The target is the bifunctional 4-hydroxy-2-oxoglutarate aldolase/2-dehydro-3-deoxy-phosphogluconate aldolase: MVEHSVNIIKRLEKEKIIVIIRGINQKDSIPIAEALVEGGIRFIEVTMNTKGALEIIKEWRDHFKHDDVFIGAGTVLNIEMASSAIDAGAQYIVTPNLDEEVVELACREGIEIFPGVMTPTEIMKAIKAGAKAVKLFPMGELGLNYLKEIKAPLSDVKMIATGGVDVGNIQDYLKNGVIAVGIGSNIINKDMIEKKNFKGLTDLAKRFINLSNRIE

The starting design is a 68-residue helical minibinder: SDEEMAKELQFLTPEYFSKNDAAELARFIKAVQNVIAQTTDPKKKKRMENFLANLKKAYEIRKAKDAQ

This is the structural model for those sequences.
Amino acid sequence: MVEHSVNIIKRLEKEKIIVIIRGINQKDSIPIAEALVEGGIRFIEVTMNTKGALEIIKEWRDHFKHDDVFIGAGTVLNIEMASSAIDAGAQYIVTPNLDEEVVELACREGIEIFPGVMTPTEIMKAIKAGAKAVKLFPMGELGLNYLKEIKAPLSDVKMIATGGVDVGNIQDYLKNGVIAVGIGSNIINKDMIEKKNFKGLTDLAKRFINLSNRIE
Amino acid sequence: SDEEMAKELQFLTPEYFSKNDAAELARFIKAVQNVIAQTTDPKKKKRMENFLANLKKAYEIRKAKDAQ
């Protein structure tokens, strides 16, 4: 049921980065995850619209079962997907929008969920449904001014900035009160994967980790 | 990527956004309009314009509902 002794939210506040993996070939799933973890990443998720996503979750859970690595499922659209991801071993769930039934399911199963939200009303509904943190999407495209506007009345809500986060803006978002960021294609470089340049992927992960640790 | 962003944005439909009140939608629409005005990347601009169109549809849905 629950991954005992670990508070996912507190650990995410420390690690600051979720890497979002979409559309990879299943045979590359372990090399990609290993490269990211070697670079300092501790939170990885595969989107449910990735072919073989449930098998990838199972593979990662088995591979890292003795490691301090947290496996999530993203792009969870409904209760059936959420249940399947949890059964496969997902330790947290991320949705692209707010579906209160999915939030309530995750809470009943003792699984943390980060619902995608954009407005104060959506945020408050997510919290009321039981979410402890929310995903602001697409925050990197909307920009820092929008983050400041939405944070002002909701300063106590734990927020994860996702969508367009890169090396150039990650520090700005962390300095402005998000607990973490979600990073997809700006770290998961398809050319590196196609060329099996997993060391390059590790180096890029290290760069993001270093930037996240030098907030001040 | 542009394609990955578009795939994720497709789940943010006019019906979904119409659950927000009209004042919040108006403020969000203005925020998106400002981003579009400052965007020079053609792919991002088109993506945000499509997103804006959906928000405007949501606003009209919400206004019609409020008028009932």

The site on the target mixes polar and nonpolar surfaces. Its Arg22, Lys135 and Phe137 face the binder's first helix, the stretch from Met118 to Glu122 meets the middle of the binder, and Glu141, Leu142 and Tyr146 lie along the third and fourth helices. All structures here are computed, and every binding outcome is a prediction from a modeled interface rather than a measurement. Each mutant is compared with its parent, the best design so far.

The first mutant is D21P/M48R. Binder Asp21, in a loop, has no lasting contact with the target, and Met48 in helix 4 only grazes target Glu141 and Leu142. Predicted binding is stronger, and this mutant becomes the parent. Pro21 rests against target Thr121, while Arg48 lies along Glu141 and hydrogen-bonds to the Gly140 backbone. Proline may also stiffen the loop, but the two contributions cannot be separated.

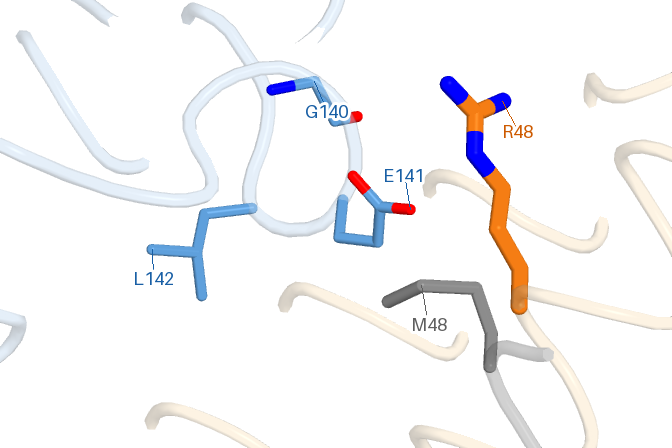
M48R, with the old side chain in gray, the new one in orange, and target Gly140, Glu141 and Leu142 in blue. Each close-up shows one of several predicted models, with close polar atoms joined by dashes; the text follows the consensus of the predictions, so the two can differ.

E24V replaces a helix 3 glutamate that touches target Pro120 and hydrogen-bonds to Thr119 and to both the side chain and backbone of Thr121. Computed binding goes down sharply. Valine only brushes Thr119, and binder Asn20 loses its hold on that threonine too. The likely reason is that a short nonpolar side chain cannot supply the hydrogen bonds.

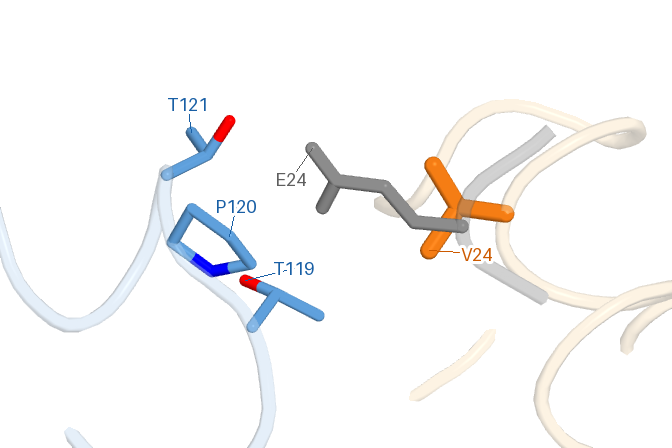
E24V beside target Thr119, Pro120 and Thr121.

V32K/R48Y changes binder Val32, at the fringe of target Glu141 and Leu142, and Arg48, which bonds to the target Gly140 backbone. The pair is predicted to weaken binding. Lys32 gains a salt bridge and a backbone hydrogen bond with Glu141, whereas Tyr48 touches Glu141 but loses the Gly140 bond. Either mutation could be responsible.

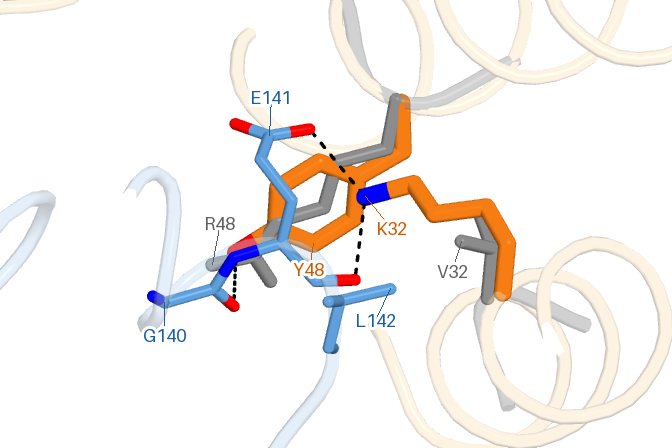
V32K/R48Y near target Gly140, Glu141 and Leu142.

Y16R alters a helix 2 tyrosine that lies against target Asn97 and hydrogen-bonds to Glu122 and the Leu98 backbone. Predicted binding is about the same, so the parent stays. Arginine forms a salt bridge with Glu122 and bonds to the backbones of target Pro96 and Gly116, apparently trading one polar network for a comparable one.

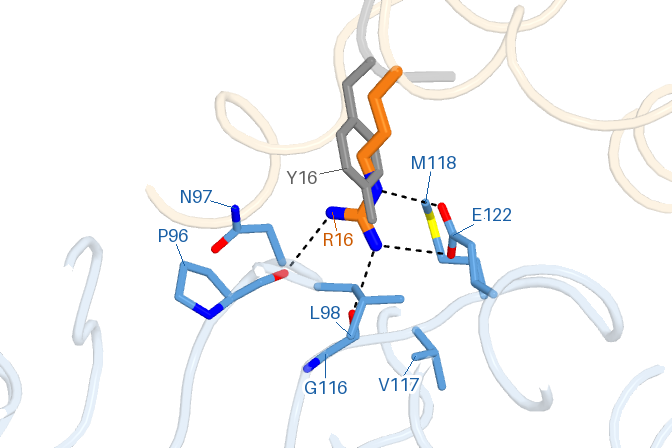
Y16R among target Pro96, Asn97, Leu98, Gly116 and Glu122.

Y16F removes just the hydroxyl through which that tyrosine bonds to target Leu98 and Glu122. This is predicted to impair binding. The ring contacts target Asn97, Met118 and Glu122, but the hydrogen bonds are gone. Together with the arginine result, this suggests that polar bonding matters more here than aromaticity.

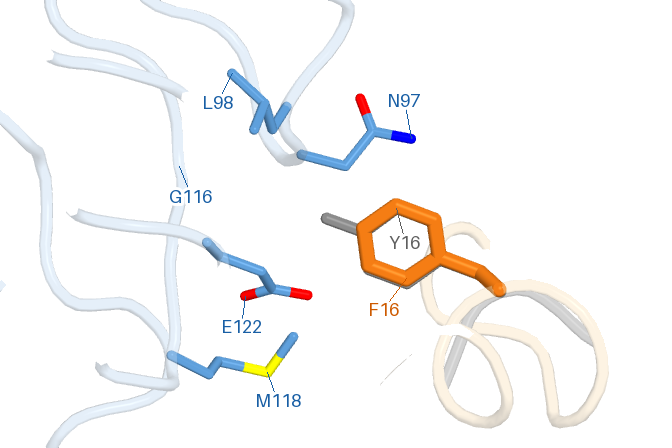
Y16F with target Asn97, Leu98, Met118 and Glu122.

L12V/E24Y changes a loop leucine nestled against target Asn97, Met118 and Phe137, along with the glutamate bonded to Thr119 and Thr121. Predicted binding is much weaker. Val12 hardly reaches the target, and Tyr24 leans on Thr119 and Pro120 without hydrogen bonding. Lost nonpolar contact and lost polar bonds may both contribute.

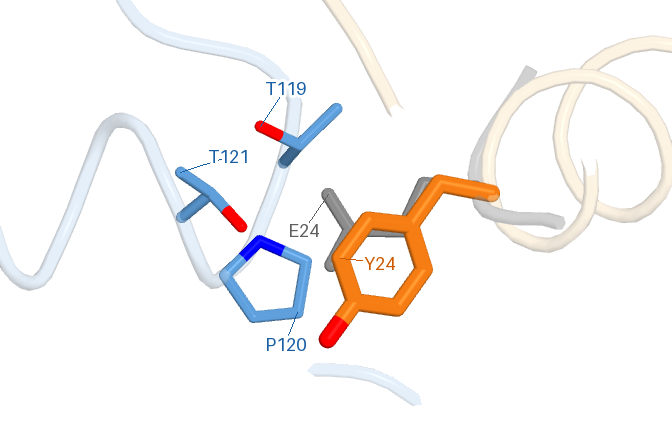
E24Y beside target Thr119, Pro120 and Thr121.

E24Q gives the same partner of target Thr119 and Thr121 an amide in place of its carboxylate. Computed binding is essentially unchanged, and the parent keeps Glu24. Glutamine still hydrogen-bonds to both threonines, though not to the Thr121 backbone. Reach and hydrogen bonding therefore seem more important than charge.

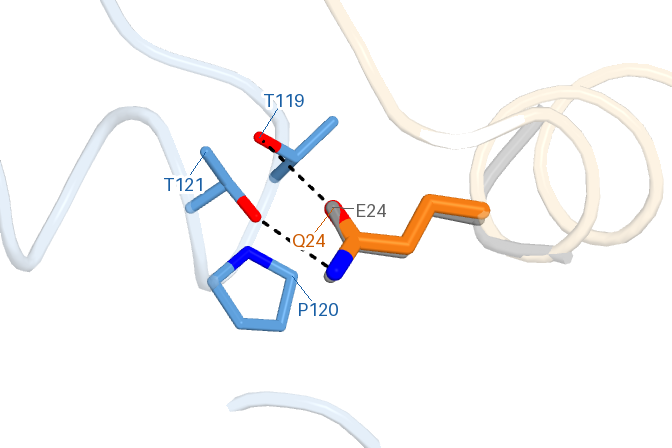
E24Q beside target Thr119, Pro120 and Thr121.

V35M lengthens a helix 3 side chain that touches target Glu141. Predicted binding holds level, and valine stays. Methionine extends to target Leu142 and Gly143 as well, but the cost of ordering a flexible chain may offset the added contact.

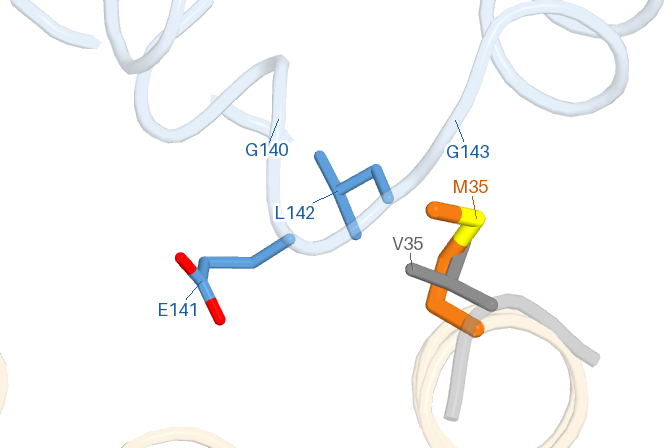
V35M near target Glu141, Leu142 and Gly143.

S1Y/E8Y involves binder Ser1, whose backbone bonds to target Ser185, and Glu8 in helix 1, which forms salt bridges with target Arg22 and Lys135 and a hydrogen bond with Thr75. The mutant is predicted to destabilize the complex. Tyr1 settles against target Glu141, Gly163 and Gly164, while Tyr8 retains only the contacts with Pro96 and Phe137. Losing the salt bridges is a plausible cause, although that change is not tested alone.

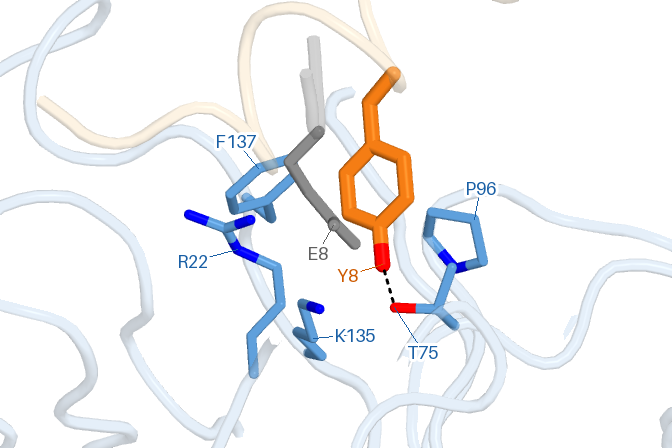
E8Y among target Arg22, Thr75, Pro96, Lys135 and Phe137.

N20R/E24N replaces loop residue Asn20, which hydrogen-bonds to target Thr119 and Glu122, and shortens Glu24, the partner of Thr119 and Thr121. Computed binding goes far down. Arg20 makes a salt bridge with Glu122, but neither new residue bonds to the threonines, and binder Tyr16 loses contact with Glu122. Asparagine is probably too short to do what glutamine does at position 24, and Arg20 may add to the disruption.

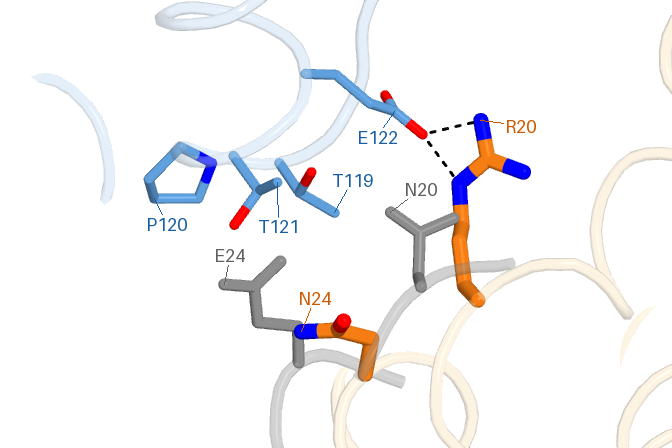
N20R/E24N along target Thr119, Pro120, Thr121 and Glu122.

V32T puts a hydroxyl on a helix 3 residue that only skims target Glu141 and Leu142. Predicted binding is similar, so the mutation is not carried forward. Threonine bonds to the Glu141 backbone, perhaps gaining little more than it gives up in bonds to water.

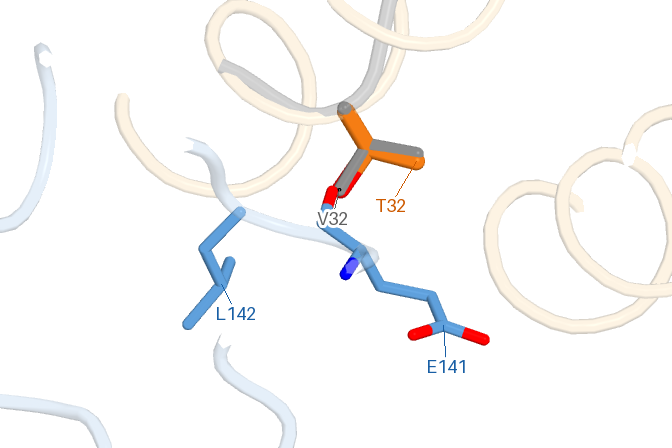
V32T near target Glu141 and Leu142.

F17I swaps a helix 2 ring that rests on target Met118 for a branched aliphatic chain. It is predicted to strengthen binding, and Ile17 joins the parent. Isoleucine touches the same methionine, and binder Leu12 now reaches target Pro138. The smaller residue may let the region seat better, though the contacts say little about why.

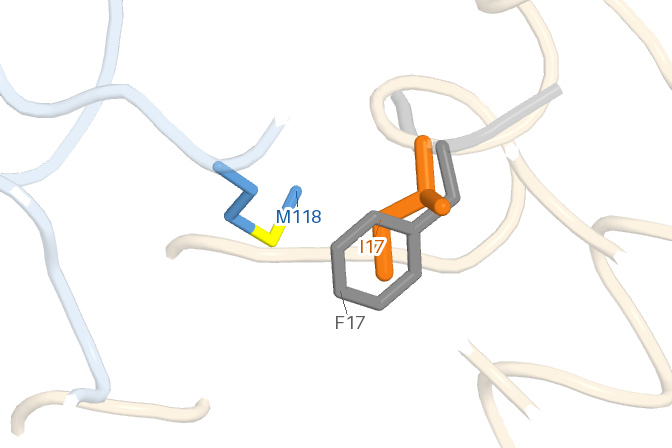
F17I against target Met118.

R27A trims a helix 3 arginine that has only marginal contact with target Glu149. Computed binding stays about where it was, and Arg27 is retained. Alanine makes no persistent contact, which suggests that this position contributes little to the interface.

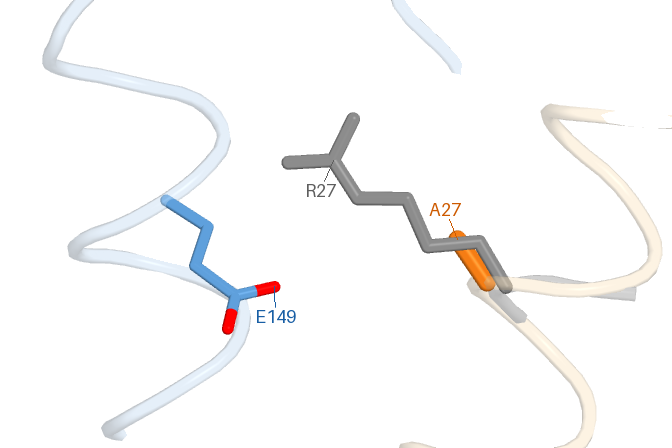
R27A near target Glu149.

F51L changes a helix 4 phenylalanine lying against target Pro138 and Glu141. There is no appreciable change in predicted binding, and the parent stands. Leucine keeps only the Glu141 contact, so the ring seems dispensable. Binder Glu8 also loses its bonds to target Thr75 and Lys135 in this model, a caution against treating every modeled bond as essential.

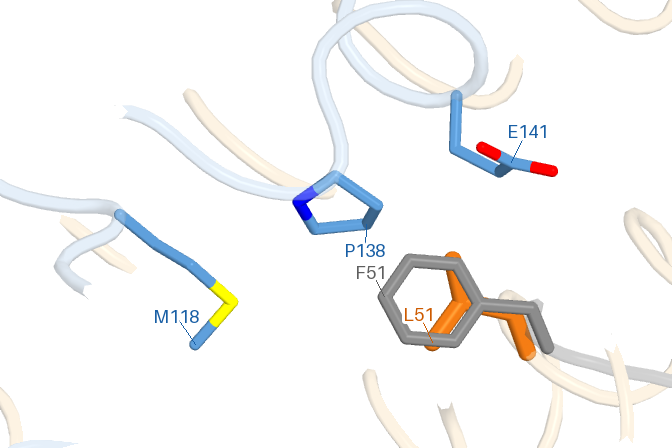
F51L with target Met118, Pro138 and Glu141.

E8M/N20L makes two polar binder residues nonpolar: Glu8, which engages target Arg22, Thr75 and Lys135, and Asn20, which bonds to Thr119 and Glu122. The combination is predicted to impair binding severely. Met8 touches target Arg22 and Phe137, and Leu20 touches Glu122, with no salt bridges or hydrogen bonds. Nonpolar contact appears to be a poor substitute, though each mutation's share is unknown.

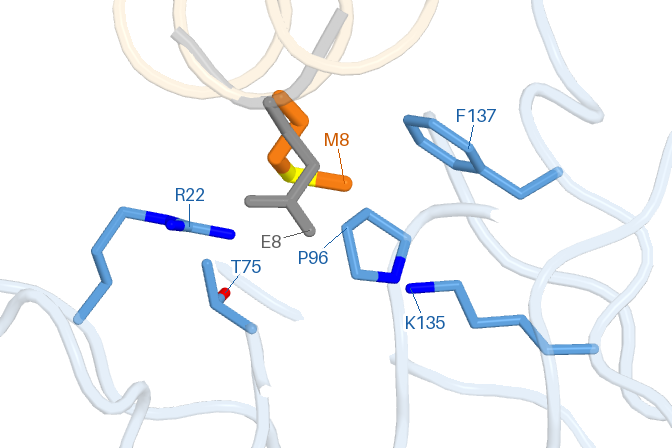
E8M among target Arg22, Thr75, Pro96, Lys135 and Phe137.

F28L replaces a helix 3 ring set among target Met118, Leu142 and Tyr146. Computed binding goes up, and this mutant becomes the parent. Leucine keeps Met118 and Tyr146 and exchanges Leu142 for target Thr119. A smaller nonpolar side chain may simply match this surface better.

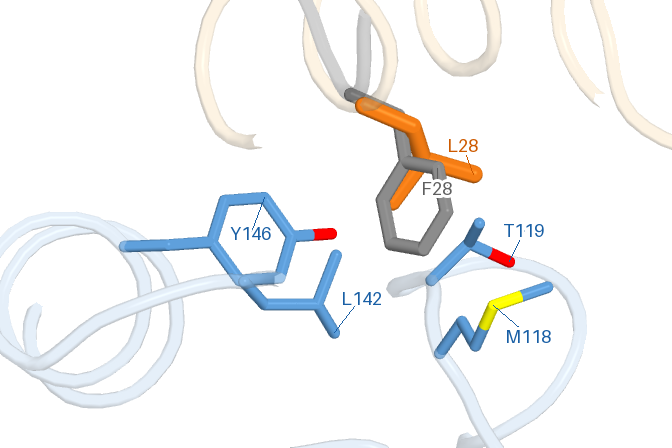
F28L among target Met118, Thr119, Leu142 and Tyr146.

I17T makes the binder residue resting on target Met118 smaller and more polar. Predicted binding is about equal, and Ile17 stays. Threonine scarcely reaches Met118, which suggests that the earlier gain here owes more to removing the ring than to close nonpolar contact.

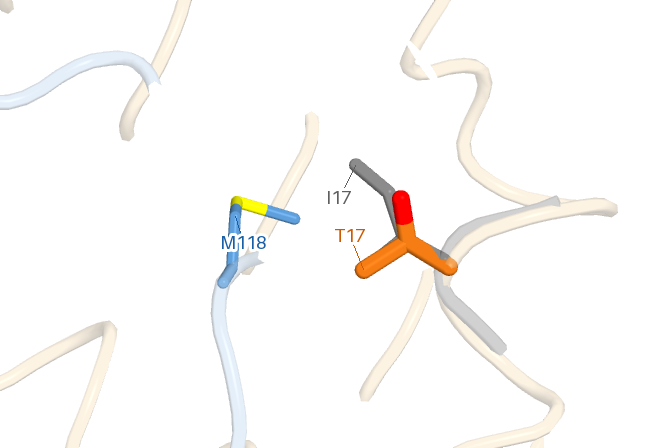
I17T beside target Met118.

The best design overall is F17I/D21P/F28L/M48R, with a confidently modeled interface and much stronger predicted binding than the start: SDEEMAKELQFLTPEYISKNPAAELARLIKAVQNVIAQTTDPKKKKRRENFLANLKKAYEIRKAKDAQ

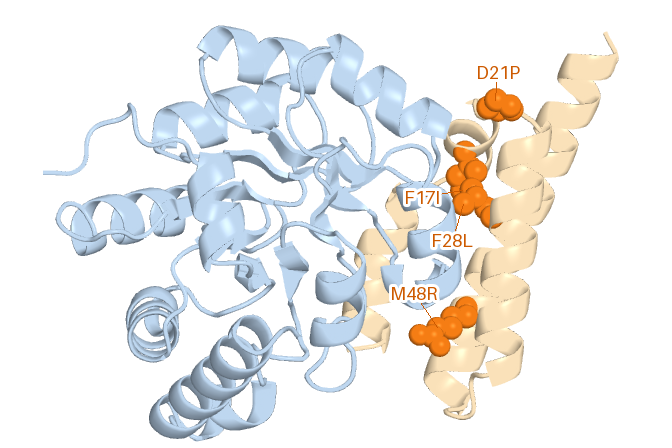
The whole final complex, with the target in pale blue, the binder in pale orange and the side chains that differ from the start as orange spheres.

Against this target, the predictions favor a binder that satisfies the polar groups of the site. The clearest case is binder position 24, which needs the reach and hydrogen bonding of glutamate or glutamine to engage target Thr119 and Thr121. Position 16 favors a hydrogen-bond donor such as tyrosine or arginine near target Glu122. Binder Glu8 opposite target Arg22 and Lys135, Asn20 opposite Thr119 and Glu122, and Leu12 against Met118 and Phe137 are worth keeping, as is the Pro21 and Arg48 pair, although that evidence comes from double mutants.

Around target Met118, the predictions prefer moderate side chains, isoleucine at binder position 17 and leucine at 28, to phenylalanine. Positions 27, 32, 35 and 51 tolerate the single mutations tried, without predicted gain. The main thing to avoid is exchanging a hydrogen-bonding side chain for one that is nonpolar or cannot reach its partners.